# Editing a minibinder against a C-type lysozyme inhibitor domain-containing protein

Target, from Pseudomonadota (possibly one domain of the protein): MDWGGRWLGPEGTYLEVSGGPGTYSITVRNLDGPRSFDAKAGSGTLVFVRDGTVETIRRGNGTDTGMKWLADKRDCLIVKAGEGYCRG

Starting binder, 93 residues: GYEIIVFMDKKSKKLIFVFLKPNGDISVVVANFGEDGLDPDYKLEKKDSKGNIIPLSEKEKKEIKKLVLEIMKKIKKILKLKNPAQYSATLDV

Modelled complex:
Amino acid sequence: MDWGGRWLGPEGTYLEVSGGPGTYSITVRNLDGPRSFDAKAGSGTLVFVRDGTVETIRRGNGTDTGMKWLADKRDCLIVKAGEGYCRG
Amino acid sequence: GYEIIVFMDKKSKKLIFVFLKPNGDISVVVANFGEDGLDPDYKLEKKDSKGNIIPLSEKEKKEIKKLVLEIMKKIKKILKLKNPAQYSATLDV
């Protein structure tokens, strides 16, 4: 699975994946600026720890994000309801 | 079955087990790495593909706990090797 590159959220937010295979670096940008994390890959999933919480990332479509701004996108990364990043 | 990702969080030094089902559900166990098996204060949480916390059945809890204990036993066997710097987690389920 190709995780690499920048995935776009609303209002200038993004999630960028680099490195691999198996171990990746991710950068998540929100209103407070970018933050970077180490991530581990399983089949179809990236896993990282953010603020003491284990977060998971999976591929899906825009409706899976629960975000109206992304609802028409077809290639997205889903962190949780309300946090998604898309390419198409 | 499950696909399983196992790693150690460097900050907390806890073992993290991620159990992935084909339907997109994900169960996460956060446990102390120790000598006595699974610590009673371990954390077990299940999420659907959208990240919503969803309940585990009693059957699922029992199954996941059994798998965690088996994996921890294998990790401890590997770490007893003469070169601990060659850490390698075994995902045998």
């Amino acid at each position: 699975m190709d995780w690499g590159g920048r995935w776009l959220g609303p209002e200038g937010t993004y999630l960028e994946v680099s490195g691999g295979p198996g171990t990746y670096s991710i950068t998540v940008r929100n209103l407070d600026g970018p933050r970077s994390f180490d991530a581990k890959a399983g089949s179809g999933t990236l896993v990282f720890v953010r603020d003491g919480t284990v977060e998971t990332i999976r591929r899906g479509n825009g409706t899976d994000t629960g975000m109206k701004w992304l609802a028409d996108k077809r290639d997205c990364l889903i962190v949780k309801a309300g946090e998604g990043y898309c390419r198409g | 079955g499950y696909e399983i990702i196992v790693f150690m969080d460097k900050k907390s030094k806890k073992l993290i087990f991620v159990f992935l089902k084909p339907n997109g559900d994900i169960s996460v166990v956060v446990a102390n790495f120790g000598e006595d098996g699974l610590d009673p204060d371990y954390k077990l949480e299940k999420k659907d593909s959208k990240g919503n916390i969803i309940p585990l059945s009693e059957k699922e809890k029992k199954e996941i706990k059994k798998l965690v204990l088996e994996i921890m036993k294998k990790i401890k066997k590997i770490l007893k090797l003469k070169n601990p710097a060659q850490y390698s987690a075994t995902l045998d389920v």

The site lies mostly on target strands, where Val47, Val49 and Val54 form a hydrophobic patch among polar residues such as Lys40, Thr56 and Arg58. The binder's first three strands cover it: Phe7 and Val18 meet Val47, Ile16 and Val28 meet Val54, and Glu3 hydrogen-bonds to the target's loop residue Ser43.

All structures and binding effects here are computed, not measured, and may be mistaken.

## Asp48Glu

Q: What does Asp48Glu do in a binder loop?

A: The modelled interaction gets weaker. Either acid only grazes the target's Arg58, so the contacts do not explain the loss. The starting design remains the current lead.

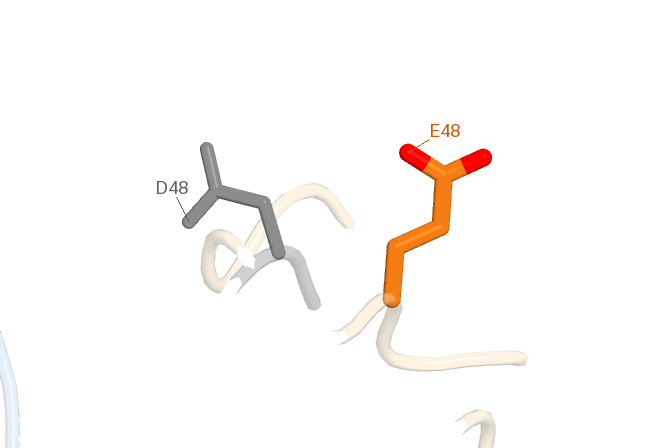
Asp48Glu, with no target residue near enough to draw; close-ups show old side chains in gray, new ones in orange and target residues in blue. Each close-up shows one of several predicted models, with close polar atoms joined by dashes; the text goes by what most predictions agree on, which may be fewer bonds.

## Ile16Tyr/Val28Met

Q: How does Ile16Tyr/Val28Met, on the second and third strands, fare?

A: It is a better predicted binder and becomes the current lead. Both positions still touch the target's Val54, and Tyr16 also reaches Val49 and Gly52. Wider coverage of the patch probably helps, though neither edit is tested alone.

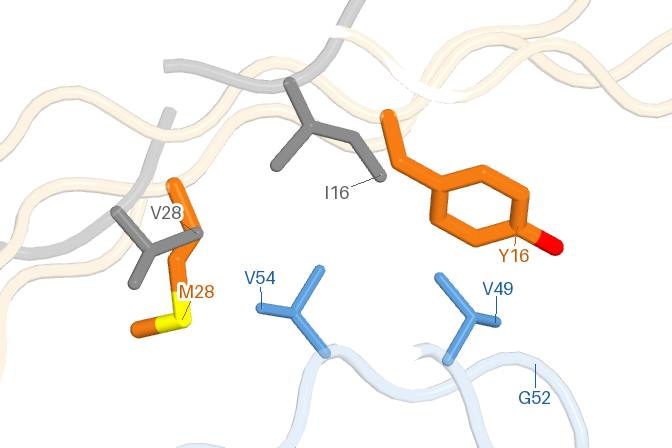
Ile16Tyr/Val28Met with target Val49, Gly52 and Val54.

## Leu20Met

Q: What follows from Leu20Met on the second strand?

A: The modelled interaction weakens, and Leu20 stays. Leucine rests against the target's Ser43, while methionine adds Gly42 and Val47. Extra contacts need not help, perhaps because a flexible chain is costly to hold still.

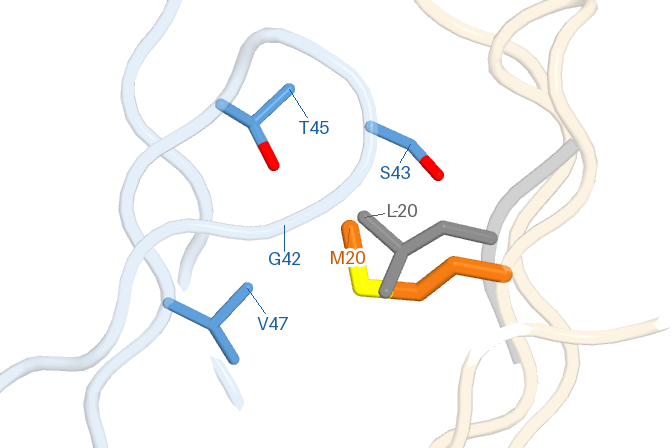
Leu20Met with target Gly42, Ser43, Thr45 and Val47.

## Leu20Ala

Q: And Leu20Ala, at the same position?

A: This is a poorer predicted binder and is dropped. Alanine seems too short to stay in touch with the target, and the binder's Tyr16 also leaves Val54. New hydrogen bonds from binder Glu45 and Lys47 to target Thr53 do not compensate.

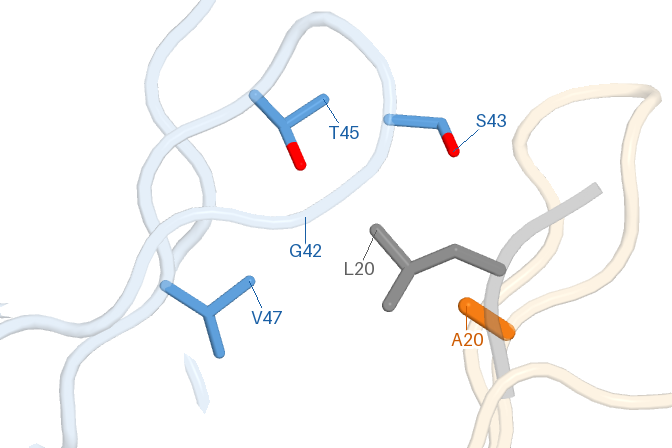
Leu20Ala with target Gly42, Ser43, Thr45 and Val47.

## Glu3Thr/Met28Glu

Q: What happens with Glu3Thr/Met28Glu, on the first and third strands?

A: The modelled interaction gets much weaker, so neither edit is kept. Thr3 loses the hydrogen bonds to the target's Ser43. Glu28 gives up Val54 for a hydrogen bond to Thr56 and a salt bridge with Arg58. Either loss could outweigh these polar gains.

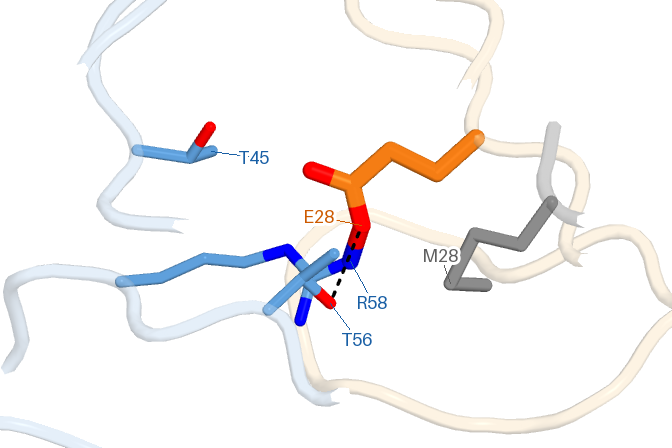
Met28Glu with target Thr45, Thr56 and Arg58, the old binder laid onto the new pose.

## Tyr16Ile/Ser88Asn

Q: Where does Tyr16Ile/Ser88Asn leave the design?

A: Predicted binding is about the same, and the current lead stands. Ile16 keeps the target's Val49 and Val54 but loses Gly52. On the fifth strand, Asn88 hydrogen-bonds to target Lys40, which serine simply touched. The binder also shifts, its Lys10 pairing with target Asp38, so gains and losses may cancel.

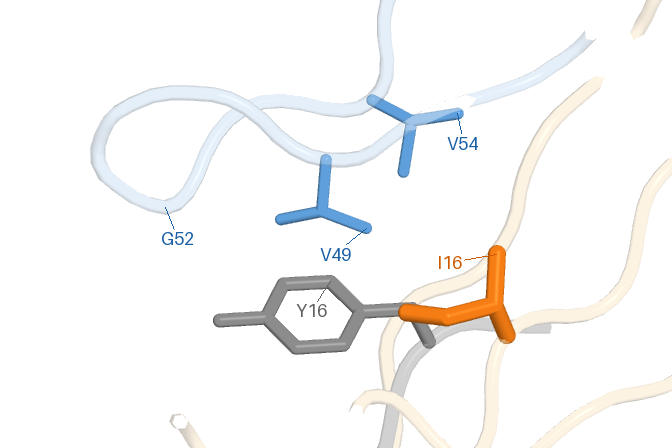
Tyr16Ile with target Val49, Gly52 and Val54.

## Ser49Lys/Gln86Ser

Q: What about Ser49Lys/Gln86Ser, in a loop and the fifth strand?

A: The modelled interaction gets stronger, and both edits join the current lead. Binder residue 49 keeps its backbone hydrogen bond to the target's Arg58, while Ser86 loses glutamine's faint contact with Asp38. Nothing in these contacts explains the gain.

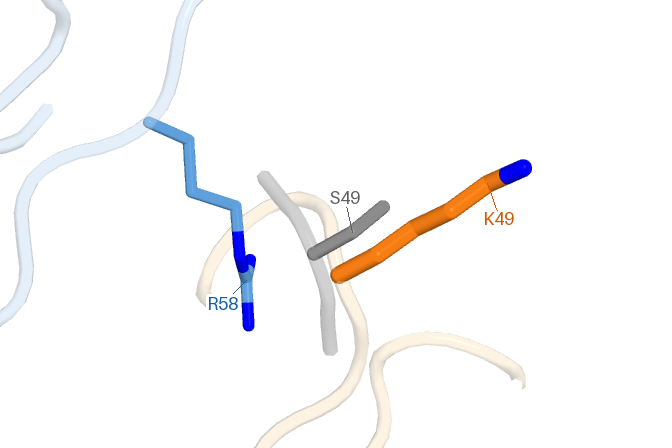
Ser49Lys with target Arg58.

## Glu3Pro/Phe7Asn

Q: How does the first strand respond to Glu3Pro/Phe7Asn?

A: The variant is a far poorer predicted binder and is discarded. It cannot be placed reliably on the target, so any explanation rests on the old contacts. Proline cannot reproduce Glu3's hydrogen bonds to Ser43 and may distort the strand, while polar asparagine replaces the ring covering target Val47 and Val49.

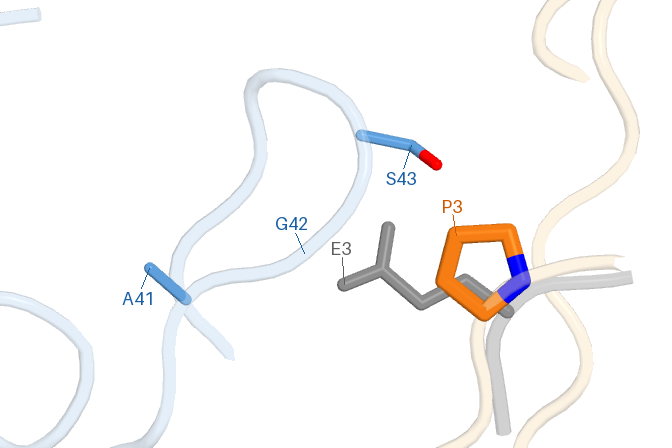
Glu3Pro with target Ala41, Gly42 and Ser43, the variant laid onto the earlier design's pose.

## Ile26Gln

Q: What is the effect of Ile26Gln on the third strand?

A: The modelled interaction gets weaker, and Ile26 stays. Isoleucine lies against the target's Thr56, whereas glutamine hydrogen-bonds to it. The binder shifts, parting its Tyr16 from Gly52 and its Val18 from Val47. The new bond seems not to repay the lost packing.

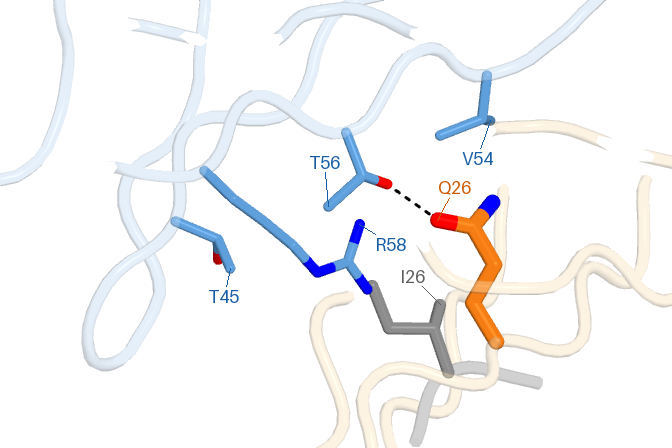
Ile26Gln with target Thr45, Val54, Thr56 and Arg58.

## Leu20Phe

Q: What comes of Leu20Phe?

A: It is a better predicted binder and becomes the current lead. Leucine here touches the target's Ser43 and Thr45, and phenylalanine extends to Gly42 and Val47. A rigid, flat ring may suit the surface over glycine better than methionine does. Binder Lys47 also gains a hydrogen bond to target Thr56, as does the backbone of Lys50 to Arg58.

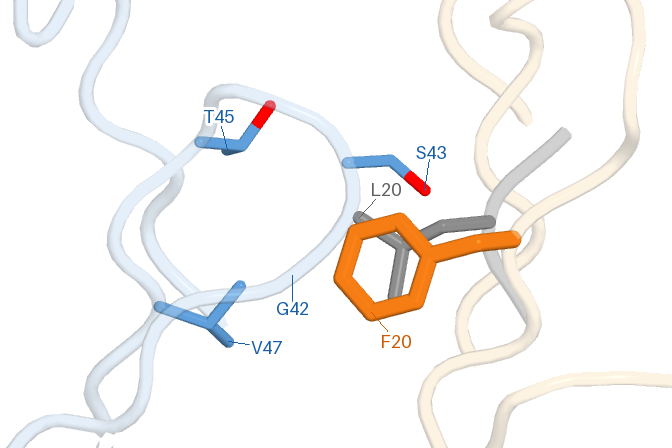
Leu20Phe with target Gly42, Ser43, Thr45 and Val47.

## Ile5Arg/Phe7Asp

Q: What does Ile5Arg/Phe7Asp do on the first strand?

A: The modelled interaction becomes far weaker, and the current lead is unchanged. No dependable binding position emerges. Ile5 lay against the target's Lys40 and Val47, and Phe7 against Val47 and Val49. Burying charges on those valines is probably costly, though the blame cannot be divided.

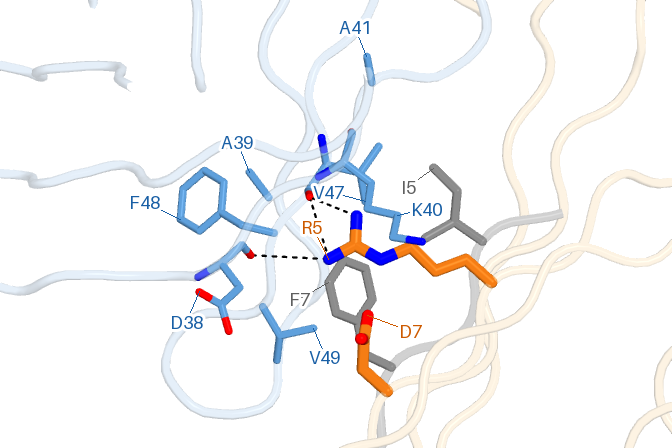
Ile5Arg/Phe7Asp with target residues including Lys40, Val47 and Val49.

## Met8Ala/Ile26Gln

Q: How does Met8Ala/Ile26Gln compare?

A: It is a poorer predicted binder and is set aside. Neither residue at position 8, on the first strand, holds a lasting target contact. Ile26, now against the target's Thr45, gives way to a glutamine bonded to Thr56. Binder Lys47 loses its own bond there, and Val18 again leaves Val47. The resemblance to Ile26Gln alone suggests that glutamine is at fault.

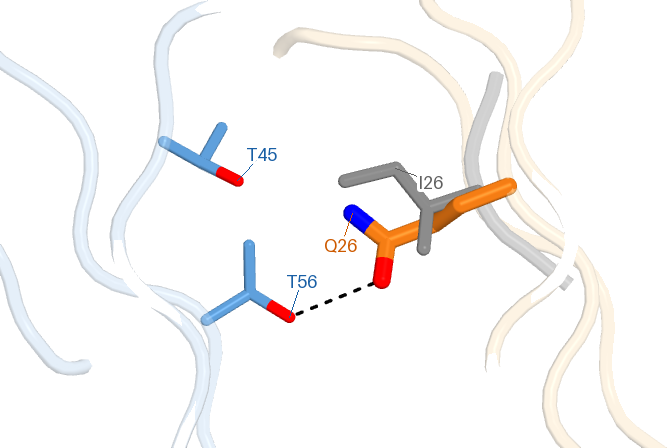
Ile26Gln with target Thr45 and Thr56.

## Val18Ile/Phe20Leu

Q: What results from Val18Ile/Phe20Leu on the second strand?

A: The modelled interaction weakens, so the pair is dropped. Ile18 meets the target's Val47 and Val54 just as valine does, but Leu20 retains only Gly42. The hydrogen bonds from binder Lys47 and Lys50 also vanish. This fits the earlier preference for phenylalanine, while Ile18's own effect is unknown.

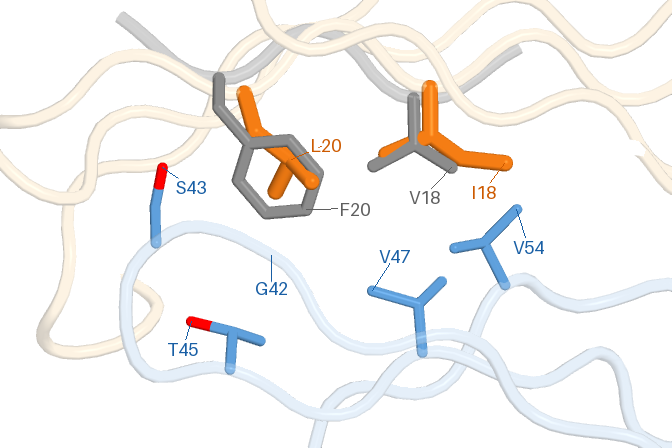
Val18Ile/Phe20Leu with target Gly42, Ser43, Thr45, Val47 and Val54.

## Phe20Lys/Met28Phe

Q: And Phe20Lys/Met28Phe?

A: This is a much poorer predicted binder, and neither edit is kept. Lys20 hydrogen-bonds to the target backbone at Gly42 and Ser43 but no longer covers Val47. Phe28 adds Thr53 to its Val54 contact, while binder Tyr16 loses Val54. The charge at 20, crowding by the ring at 28, or both may be responsible.

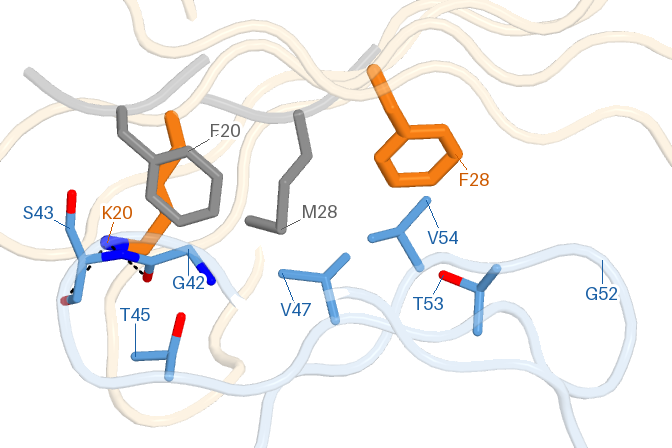
Phe20Lys/Met28Phe with target residues including Gly42, Ser43, Val47, Thr53 and Val54.

## Tyr16Leu

Q: What does Tyr16Leu change?

A: The modelled interaction gets much weaker, and Tyr16 stays. Leucine keeps the target's Val49 and Val54 but misses Gly52. The binder shifts, and its Lys47 trades Thr56 for a salt bridge with target Glu55. Isoleucine also missed Gly52, at no clear cost when paired with Ser88Asn, so that contact alone may not explain the drop.

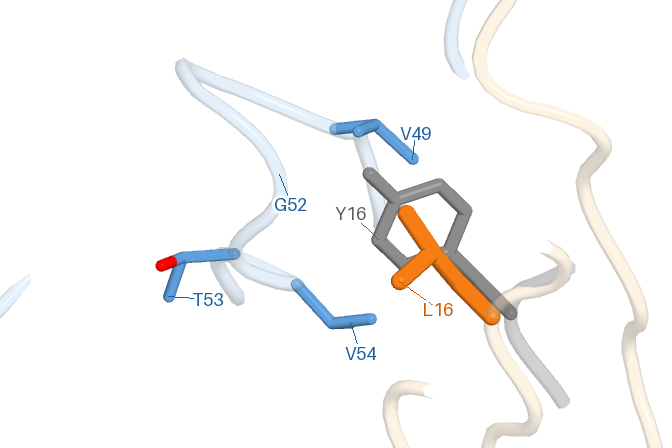
Tyr16Leu with target Val49, Gly52, Thr53 and Val54.

## Pro40Gly

Q: What happens with Pro40Gly in a binder loop?

A: Predicted binding is essentially unchanged, and the current lead keeps proline. Neither residue makes lasting contact with the target, which may be why the added flexibility matters little.

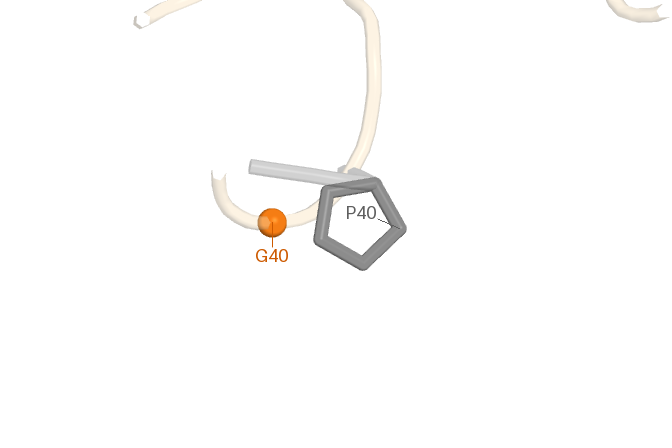
Pro40Gly, with no target residue near enough to draw.

## The final design

The best design carries Ile16Tyr/Leu20Phe/Val28Met/Ser49Lys/Gln86Ser. It is a far better predicted binder than the start, with a confidently modelled interface.

Final sequence: GYEIIVFMDKKSKKLYFVFFKPNGDISMVVANFGEDGLDPDYKLEKKDKKGNIIPLSEKEKKEIKKLVLEIMKKIKKILKLKNPASYSATLDV

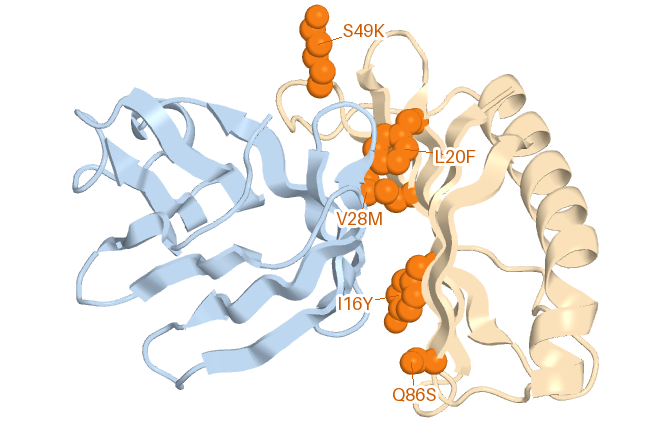
The final complex, with the target pale blue, the binder pale orange and side chains that differ from the start as orange spheres.

## What this target wants

The predictions favor hydrophobic cover for the target's Val47, Val49 and Val54, supplied by binder Ile5, Phe7, Tyr16, Val18 and Met28. At binder position 20, they favor an aromatic ring spanning target Gly42, Ser43, Thr45 and Val47, over leucine, methionine or alanine. Tyrosine does much better than leucine at 16, and nonpolar isoleucine does better than glutamine at 26.

Polar contacts in the favored design lie around this patch: binder Lys47 bonds to target Thr56, and the backbone of Lys50 to Arg58.

The predictions argue against replacing the hydrophobic residues with polar or charged ones, even for a new hydrogen bond or salt bridge, although the evidence at binder positions 5, 7 and 28 comes from paired edits.